User: What is the target?

Expert: It is a KANL3/Tex30 alpha/beta hydrolase-like domain-containing protein from Actinomycetes, possibly just one domain of it.

User: Here are the sequences.

Target: MTVAEAVGSALGIPVLRLDFPARLAGRRAPDRAPVAVAHVHEQAAAFCAEHRIEPDALLLGGRSYGGRMCSMAVAEGLPCAGLALLSYPLHPPGKPERLRVEHFGALVVPVLWVSGERDPFGRPDEVDAHVGAIPGPVTRVHLPGAHDVRGKDAEVAAAVVDWAARL

Starting binder, a 79-residue minibinder: PRRRRRRFRNGRLAALLFAGDSGSEYYRYQILFYEAVKSGASTDRIRRVARELQAFIDESEYNDDVEDALEMLRDYLDA

Backbone model:
Amino acid sequence: MTVAEAVGSALGIPVLRLDFPARLAGRRAPDRAPVAVAHVHEQAAAFCAEHRIEPDALLLGGRSYGGRMCSMAVAEGLPCAGLALLSYPLHPPGKPERLRVEHFGALVVPVLWVSGERDPFGRPDEVDAHVGAIPGPVTRVHLPGAHDVRGKDAEVAAAVVDWAARL
Amino acid sequence: PRRRRRRFRNGRLAALLFAGDSGSEYYRYQILFYEAVKSGASTDRIRRVARELQAFIDESEYNDDVEDALEMLRDYLDA
Repeated sequence: MTVAEAVGSALGIPVLRLDFPARLAGRRAPDRAPVAVAHVHEQAAAFCAEHRIEPDALLLGGRSYGGRMCSMAVAEGLPCAGLALLSYPLHPPGKPERLRVEHFGALVVPVLWVSGERDPFGRPDEVDAHVGAIPGPVTRVHLPGAHDVRGKDAEVAAAVVDWAARL
Repeated sequence: PRRRRRRFRNGRLAALLFAGDSGSEYYRYQILFYEAVKSGASTDRIRRVARELQAFIDESEYNDDVEDALEMLRDYLDA
């Protein structure tokens, strides 16, 4: 069971597992950020309309690249109840000066940040140095592991459920 | 029972939109490359991983992630 499915089951809510245009077209490389971010806006609006969901009752989340694109959509004004960032790629490995944080000041919703302790895309101390720019309340969860934290799906899902219950 | 139970079941949260990890293979090759260089892996292994990362870059439209990965490869391959 995926993290998304486990969270949806535990909370008793419908889940949209969003795929980006490049993946839907059979390409393995990611879209340009403007294309991916626009897709998040479109799919969120369509999902809310289809299920008659108020946008401020939508929980948004994503892993790695997907979470980053969701955060950029929220920074552009996409309404949501909270944003779960799983393994957010703070900077490229070995390039800590290439920070992907310019939009953090616009994140005014509750944020969950789950990251692996050995993640070369952002160590816990680096994450701690930058999440303070996020005006919304931030919950930090550190897990053993690197970027993929793949063997920890149950722990990640539990962290999301616990955080969501407090919103 | 408290309003937390009510909120949890039918309160503020009505749905989840979860964006998958579309870039996971791309970032995995970046990690493999970085870790191979950092750990002092053989030149042959580093070059094999570099070729896989380059192949992903070649399939990509230009973006910030592509530029960062190209810089990483250029720094190594020109050394």

Where does it sit?

Expert: The binder's strand runs between two target strands, around target Leu16 and Leu59. Its helices meet loops bearing target Pro30, Pro93 and Phe121, along with several arginines. None of these binders has been made or assayed, so every structure and binding effect here is a prediction.

User: With that binder as the template, what does glycine in place of Ser22 do?

Expert: The modelled interaction stays about the same. In the loop after the binder's strand, serine only grazes target Phe20, Arg23, Arg28 and Tyr65, and glycine's contacts are similarly faint. There seems to be little packing to lose.

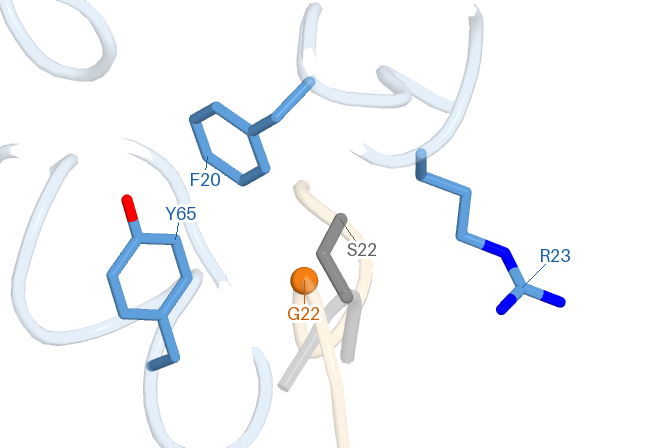
Glycine replaces binder Ser22 near target Phe20, Arg23 and Tyr65, with the old side chain gray, the new residue orange and the target blue. Only one of the repeated predictions is pictured each time, with dashes for its possible hydrogen bonds; the text counts only contacts that most of the models share.

User: And that glycine together with alanine in place of Leu17, on the strand?

Expert: Again the predicted strength hardly moves. Alanine gives up leucine's packing against target Leu18 and Ala44, but still touches Leu16 and Leu58 and keeps the backbone hydrogen bonds to Leu59 and Gly61. That pairing may be why a smaller nonpolar residue suffices.

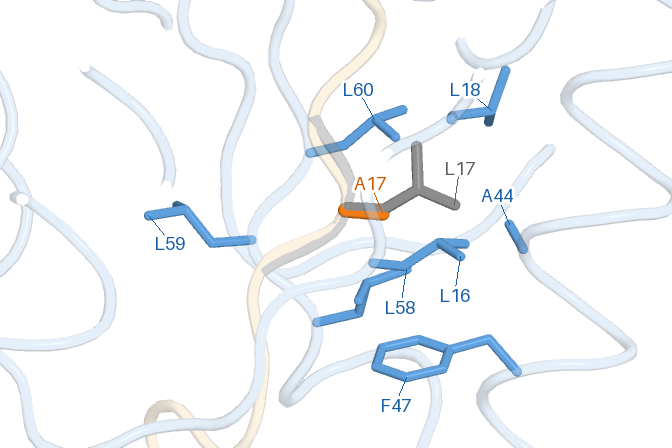
Alanine replaces binder Leu17 among target Leu16, Leu18, Ala44 and Leu58.

User: What about glutamine in place of Glu25, in the first helix?

Expert: It makes no real difference to the modelled interaction. The neutral amide loses the salt bridge to target Arg28, but binder Glu59 forms one with that arginine, which may compensate.

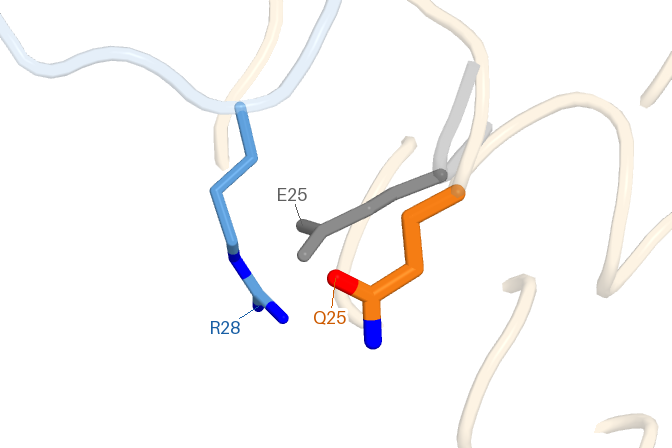
Glutamine replaces binder Glu25 near target Arg28.

User: Alanine in place of Gly23, in the loop before that helix?

Expert: The modelled interaction gets stronger. Glycine merely brushes target Tyr65, whereas alanine packs against both Tyr65 and Pro30. Its methyl group probably fills a small gap by those rings, and may also steady the loop. This mutant becomes the template.

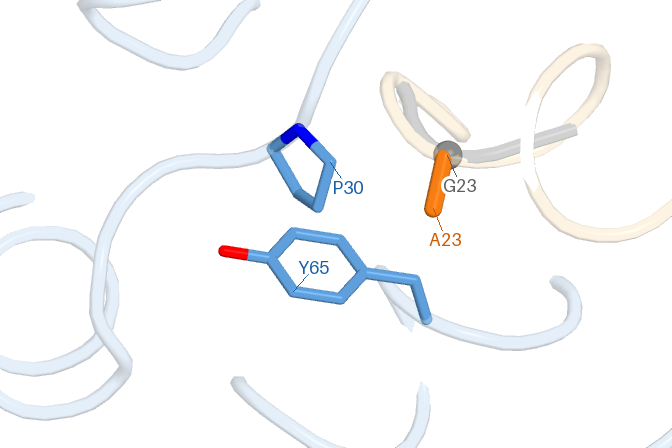
Alanine replaces binder Gly23 beside target Pro30 and Tyr65.

User: How does it fare with leucine in place of Phe8 and aspartate in place of Leu16?

Expert: Predicted binding weakens. In the binder's opening loop, position 8 trades its contacts with target Leu167 for packing on Ile13. On the strand, aspartate keeps the backbone pairing and gains a hydrogen bond to target Gly8, but loses leucine's packing against Ala4, Val7 and Leu59. A charge in such greasy surroundings is probably costly, though this mutant cannot separate the substitutions.

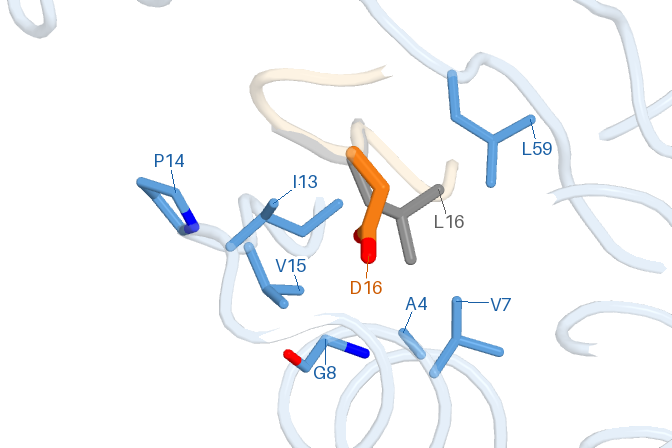
Aspartate replaces binder Leu16 near target Ala4, Val7, Gly8 and Leu59.

User: Suppose we put glycine in place of Ala14 and phenylalanine in place of Leu16.

Expert: The modelled interaction is about as strong as the template's. Just before the strand, glycine loses alanine's contact with target Ile53 but keeps the backbone bond to Ala57. Phenylalanine preserves leucine's nonpolar contacts and adds target Ile13. A small loss and gain could be cancelling, or neither may matter much.

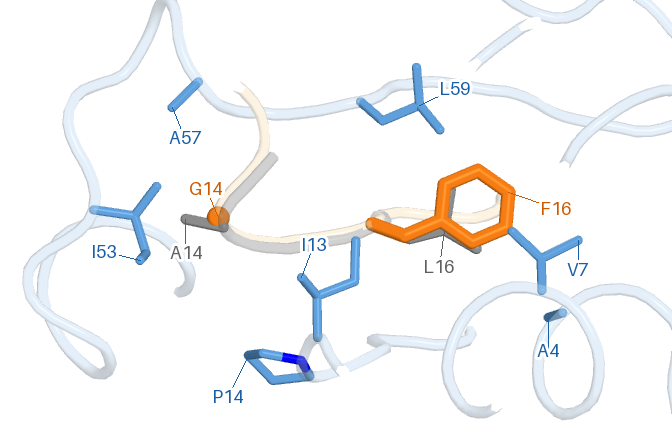
Phenylalanine replaces binder Leu16 and glycine replaces Ala14, near target Val7, Ile13, Ile53 and Ala57.

User: And phenylalanine in place of Leu16 alone?

Expert: That also leaves predicted binding level. The ring packs against target Ala4, Val7, Val15 and Leu59, just as leucine does. This spot appears to accept either hydrophobic shape, with no reward for extra bulk.

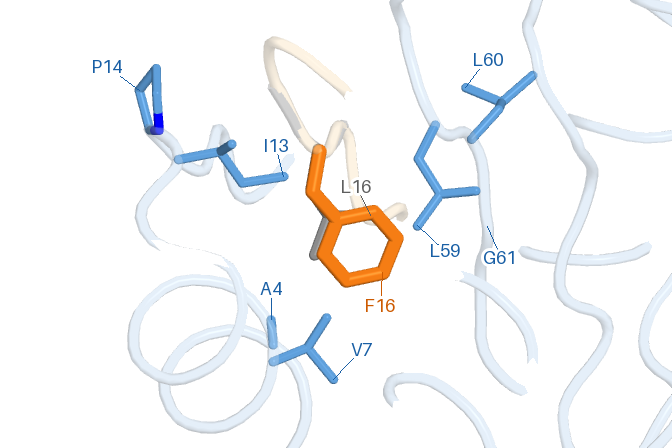
Phenylalanine replaces binder Leu16 beside target Ala4, Val7 and Leu59.

User: What happens with methionine in place of Arg9 and arginine in place of Asp68?

Expert: Little changes in the modelled strength. The opening loop loses its salt bridge to target Asp56. In the third helix, the bridges from Asp68 to target Arg98 and Arg100 give way to a positive charge near Arg98, although the new arginine packs against that residue and Pro92. The contacts look less favorable and don't readily explain the result.

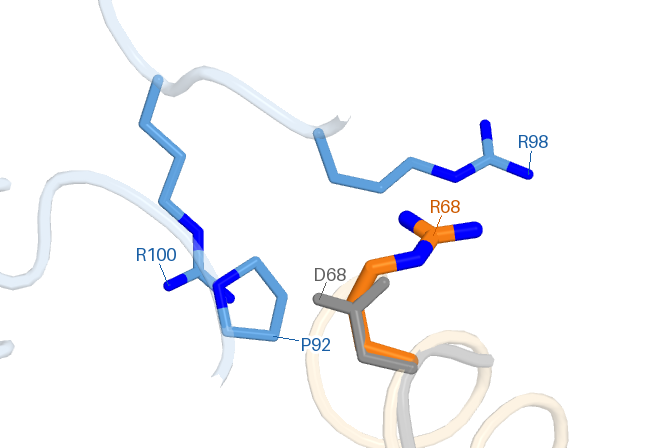
Arginine replaces binder Asp68 near target Pro92, Arg98 and Arg100.

User: Glycine in place of Phe18, with arginine in place of Glu59?

Expert: This pair weakens the modelled interaction. The strand keeps its backbone bonds to target Leu16 and Leu18, but loses the ring that packs against Ala4, Gly61, Gly62 and Leu86. Meanwhile, the second helix brings a positive charge close to target Arg28, which the glutamate only skims. An empty pocket, repulsion or both could be responsible.

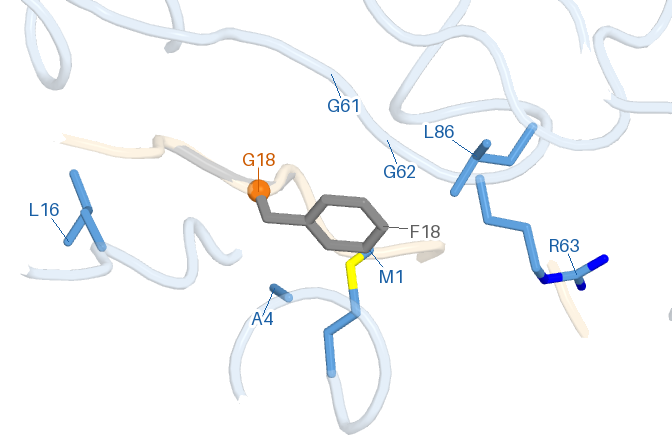
Glycine replaces binder Phe18 near target Ala4, Gly61, Gly62 and Leu86.

User: What does leucine in place of Phe8 do by itself?

Expert: Predicted binding is essentially unchanged. Phe8 packs on target Leu167 and makes a backbone bond to it, while leucine finds no lasting contact. That attachment seems dispensable, which points to aspartate at position 16 as the likely cause of the earlier weakening.

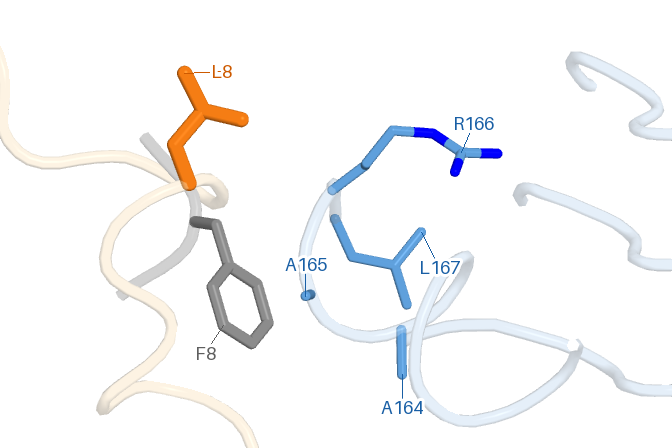
Leucine replaces binder Phe8 near target Ala165 and Leu167.

User: How about asparagine in place of Leu17 and isoleucine in place of Tyr27?

Expert: The modelled interaction gets much weaker. Asparagine loses target Leu18 and Ala44 and sets a polar amide among Leu16, Leu58 and Leu60. In the first helix, isoleucine keeps target Phe121 but loses the tyrosine's reach to Tyr65 and Pro89. Since alanine at 17 is tolerated, buried polarity or the missing aromatic ring seems likelier than shrinkage at 17, but neither substitution is isolated.

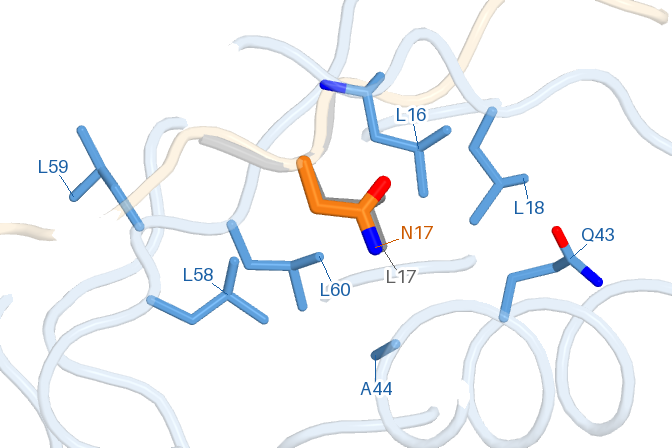
Asparagine replaces binder Leu17 among target Leu16, Leu18, Leu58 and Leu60.

User: Phenylalanine in place of Ala15, on the strand?

Expert: The predicted strength holds about steady, though the pose shifts. Alanine packs against target Phe47 and Ile53. Phenylalanine instead meets Ala4, Val7, Val15, Leu59 and Val160, and its backbone pairs with Pro14 and Leu16, as binder Leu16 does in the template. The strand appears to slip by a residue to accommodate the ring.

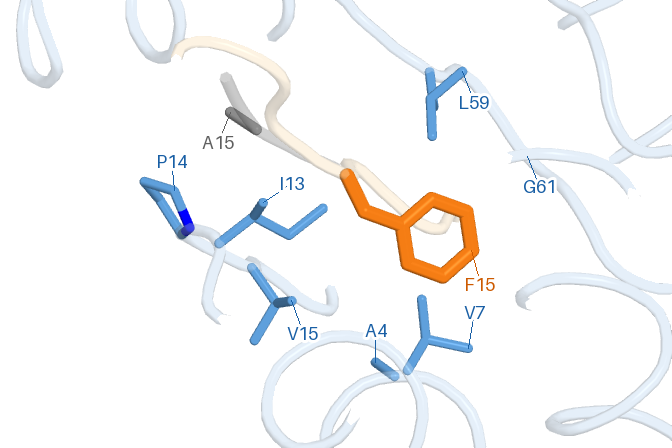
Phenylalanine replaces binder Ala15 near target Ala4, Val7, Val15 and Leu59.

User: And leucine in place of Arg6, with proline in place of Leu13?

Expert: No appreciable change in the modelled interaction follows. Both lie in the opening loop, where position 6 has no stable target contact either way. Proline keeps target Leu59 but lets go of Ala164 and Leu167, again suggesting that the target's C-terminal end contributes little.

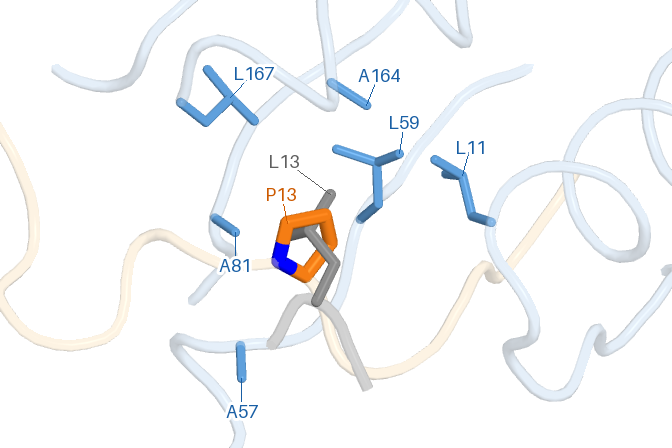
Proline replaces binder Leu13 near target Leu59, Ala164 and Leu167.

User: What about valine in place of Phe8 and leucine in place of Ala15?

Expert: Predicted binding stays close to the template's. Valine loses hold of target Leu167. Leucine leaves Phe47 and Ile53 for Val7, Val15 and Leu59, with the same altered backbone pairing as phenylalanine. Larger residues at 15 seem to reposition the strand without benefit.

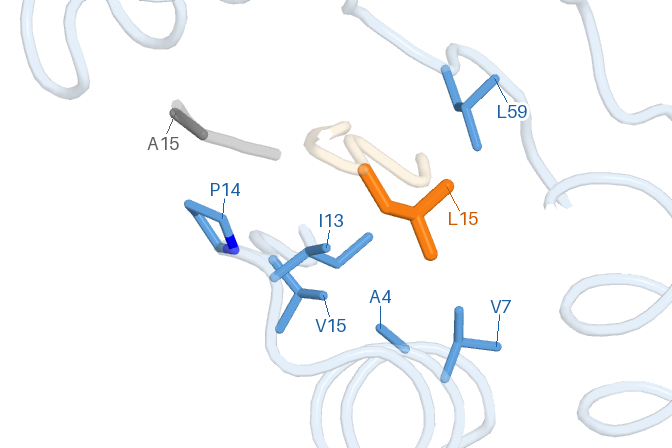
Leucine replaces binder Ala15 near target Val7, Val15 and Leu59, with the old binder laid onto the new pose.

User: Glycine in place of Ser22, now with leucine in place of Tyr26?

Expert: The modelled interaction becomes much stronger, and this mutant is the new template. Glycine, like serine, only skims the target, and leucine in the first helix packs on target Pro30 as tyrosine does. Nearby, binder Ala19 gains packing on target Leu18 and a backbone bond to Arg63, while binder Asp21 meets Ser64. The loop may settle more snugly, but these contacts don't fully explain the gain. Glycine alone is neutral in the starting binder, so leucine or its combination with Gly22 and Ala23 may be responsible.

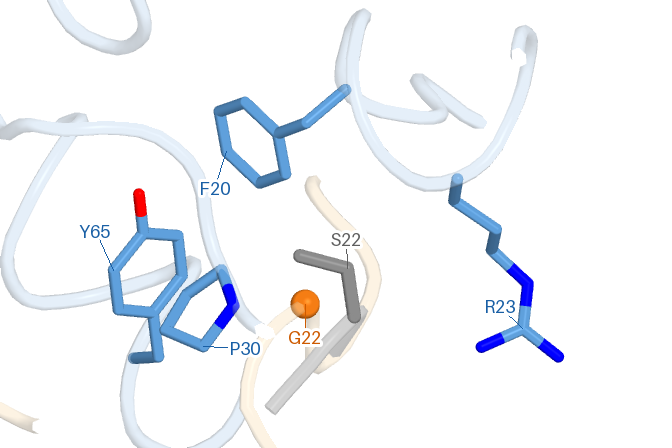
Glycine replaces binder Ser22 near target Phe20, Arg23, Pro30 and Tyr65.

User: Which design is best overall?

Expert: That last mutant, carrying Gly22, Ala23 and Leu26. Its interface is confidently modelled, and its predicted binding is far stronger than the starting binder's.

Final binder: PRRRRRRFRNGRLAALLFAGDGASELYRYQILFYEAVKSGASTDRIRRVARELQAFIDESEYNDDVEDALEMLRDYLDA

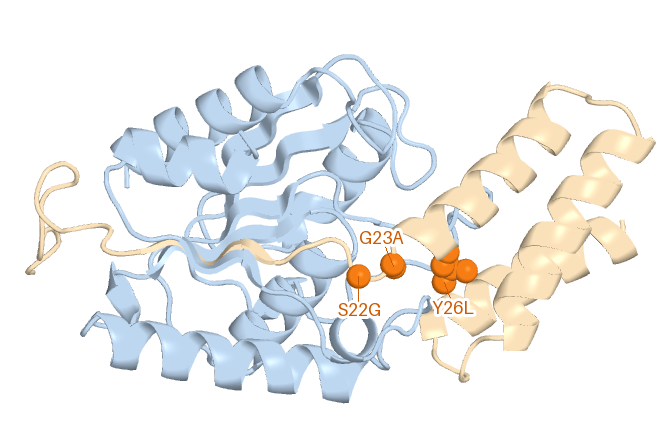
The final complex shows the target in pale blue and the binder in pale orange, with side chains that differ from the start as orange spheres.

User: So what does this target want from a binder?

Expert: The predictions favor a nonpolar strand at binder positions 15 to 19, paired with target strands on both sides. Alanine at 15 preserves the pairing, leucine or phenylalanine suits 16, and leucine or alanine suits 17. Phe18 and Tyr27 are worth keeping, although each is only replaced alongside another substitution.

The predicted gains come around target Pro30 and Tyr65, from alanine at binder position 23 and then glycine at 22 together with leucine at 26. The opening loop and the salt bridges from binder Glu25 and Asp68 look more forgiving.

The changes to avoid, all inferred from double mutants, are a charge at 16, a polar residue at 17, loss of the rings at 18 or 27, and a positive charge at 59 facing target Arg28.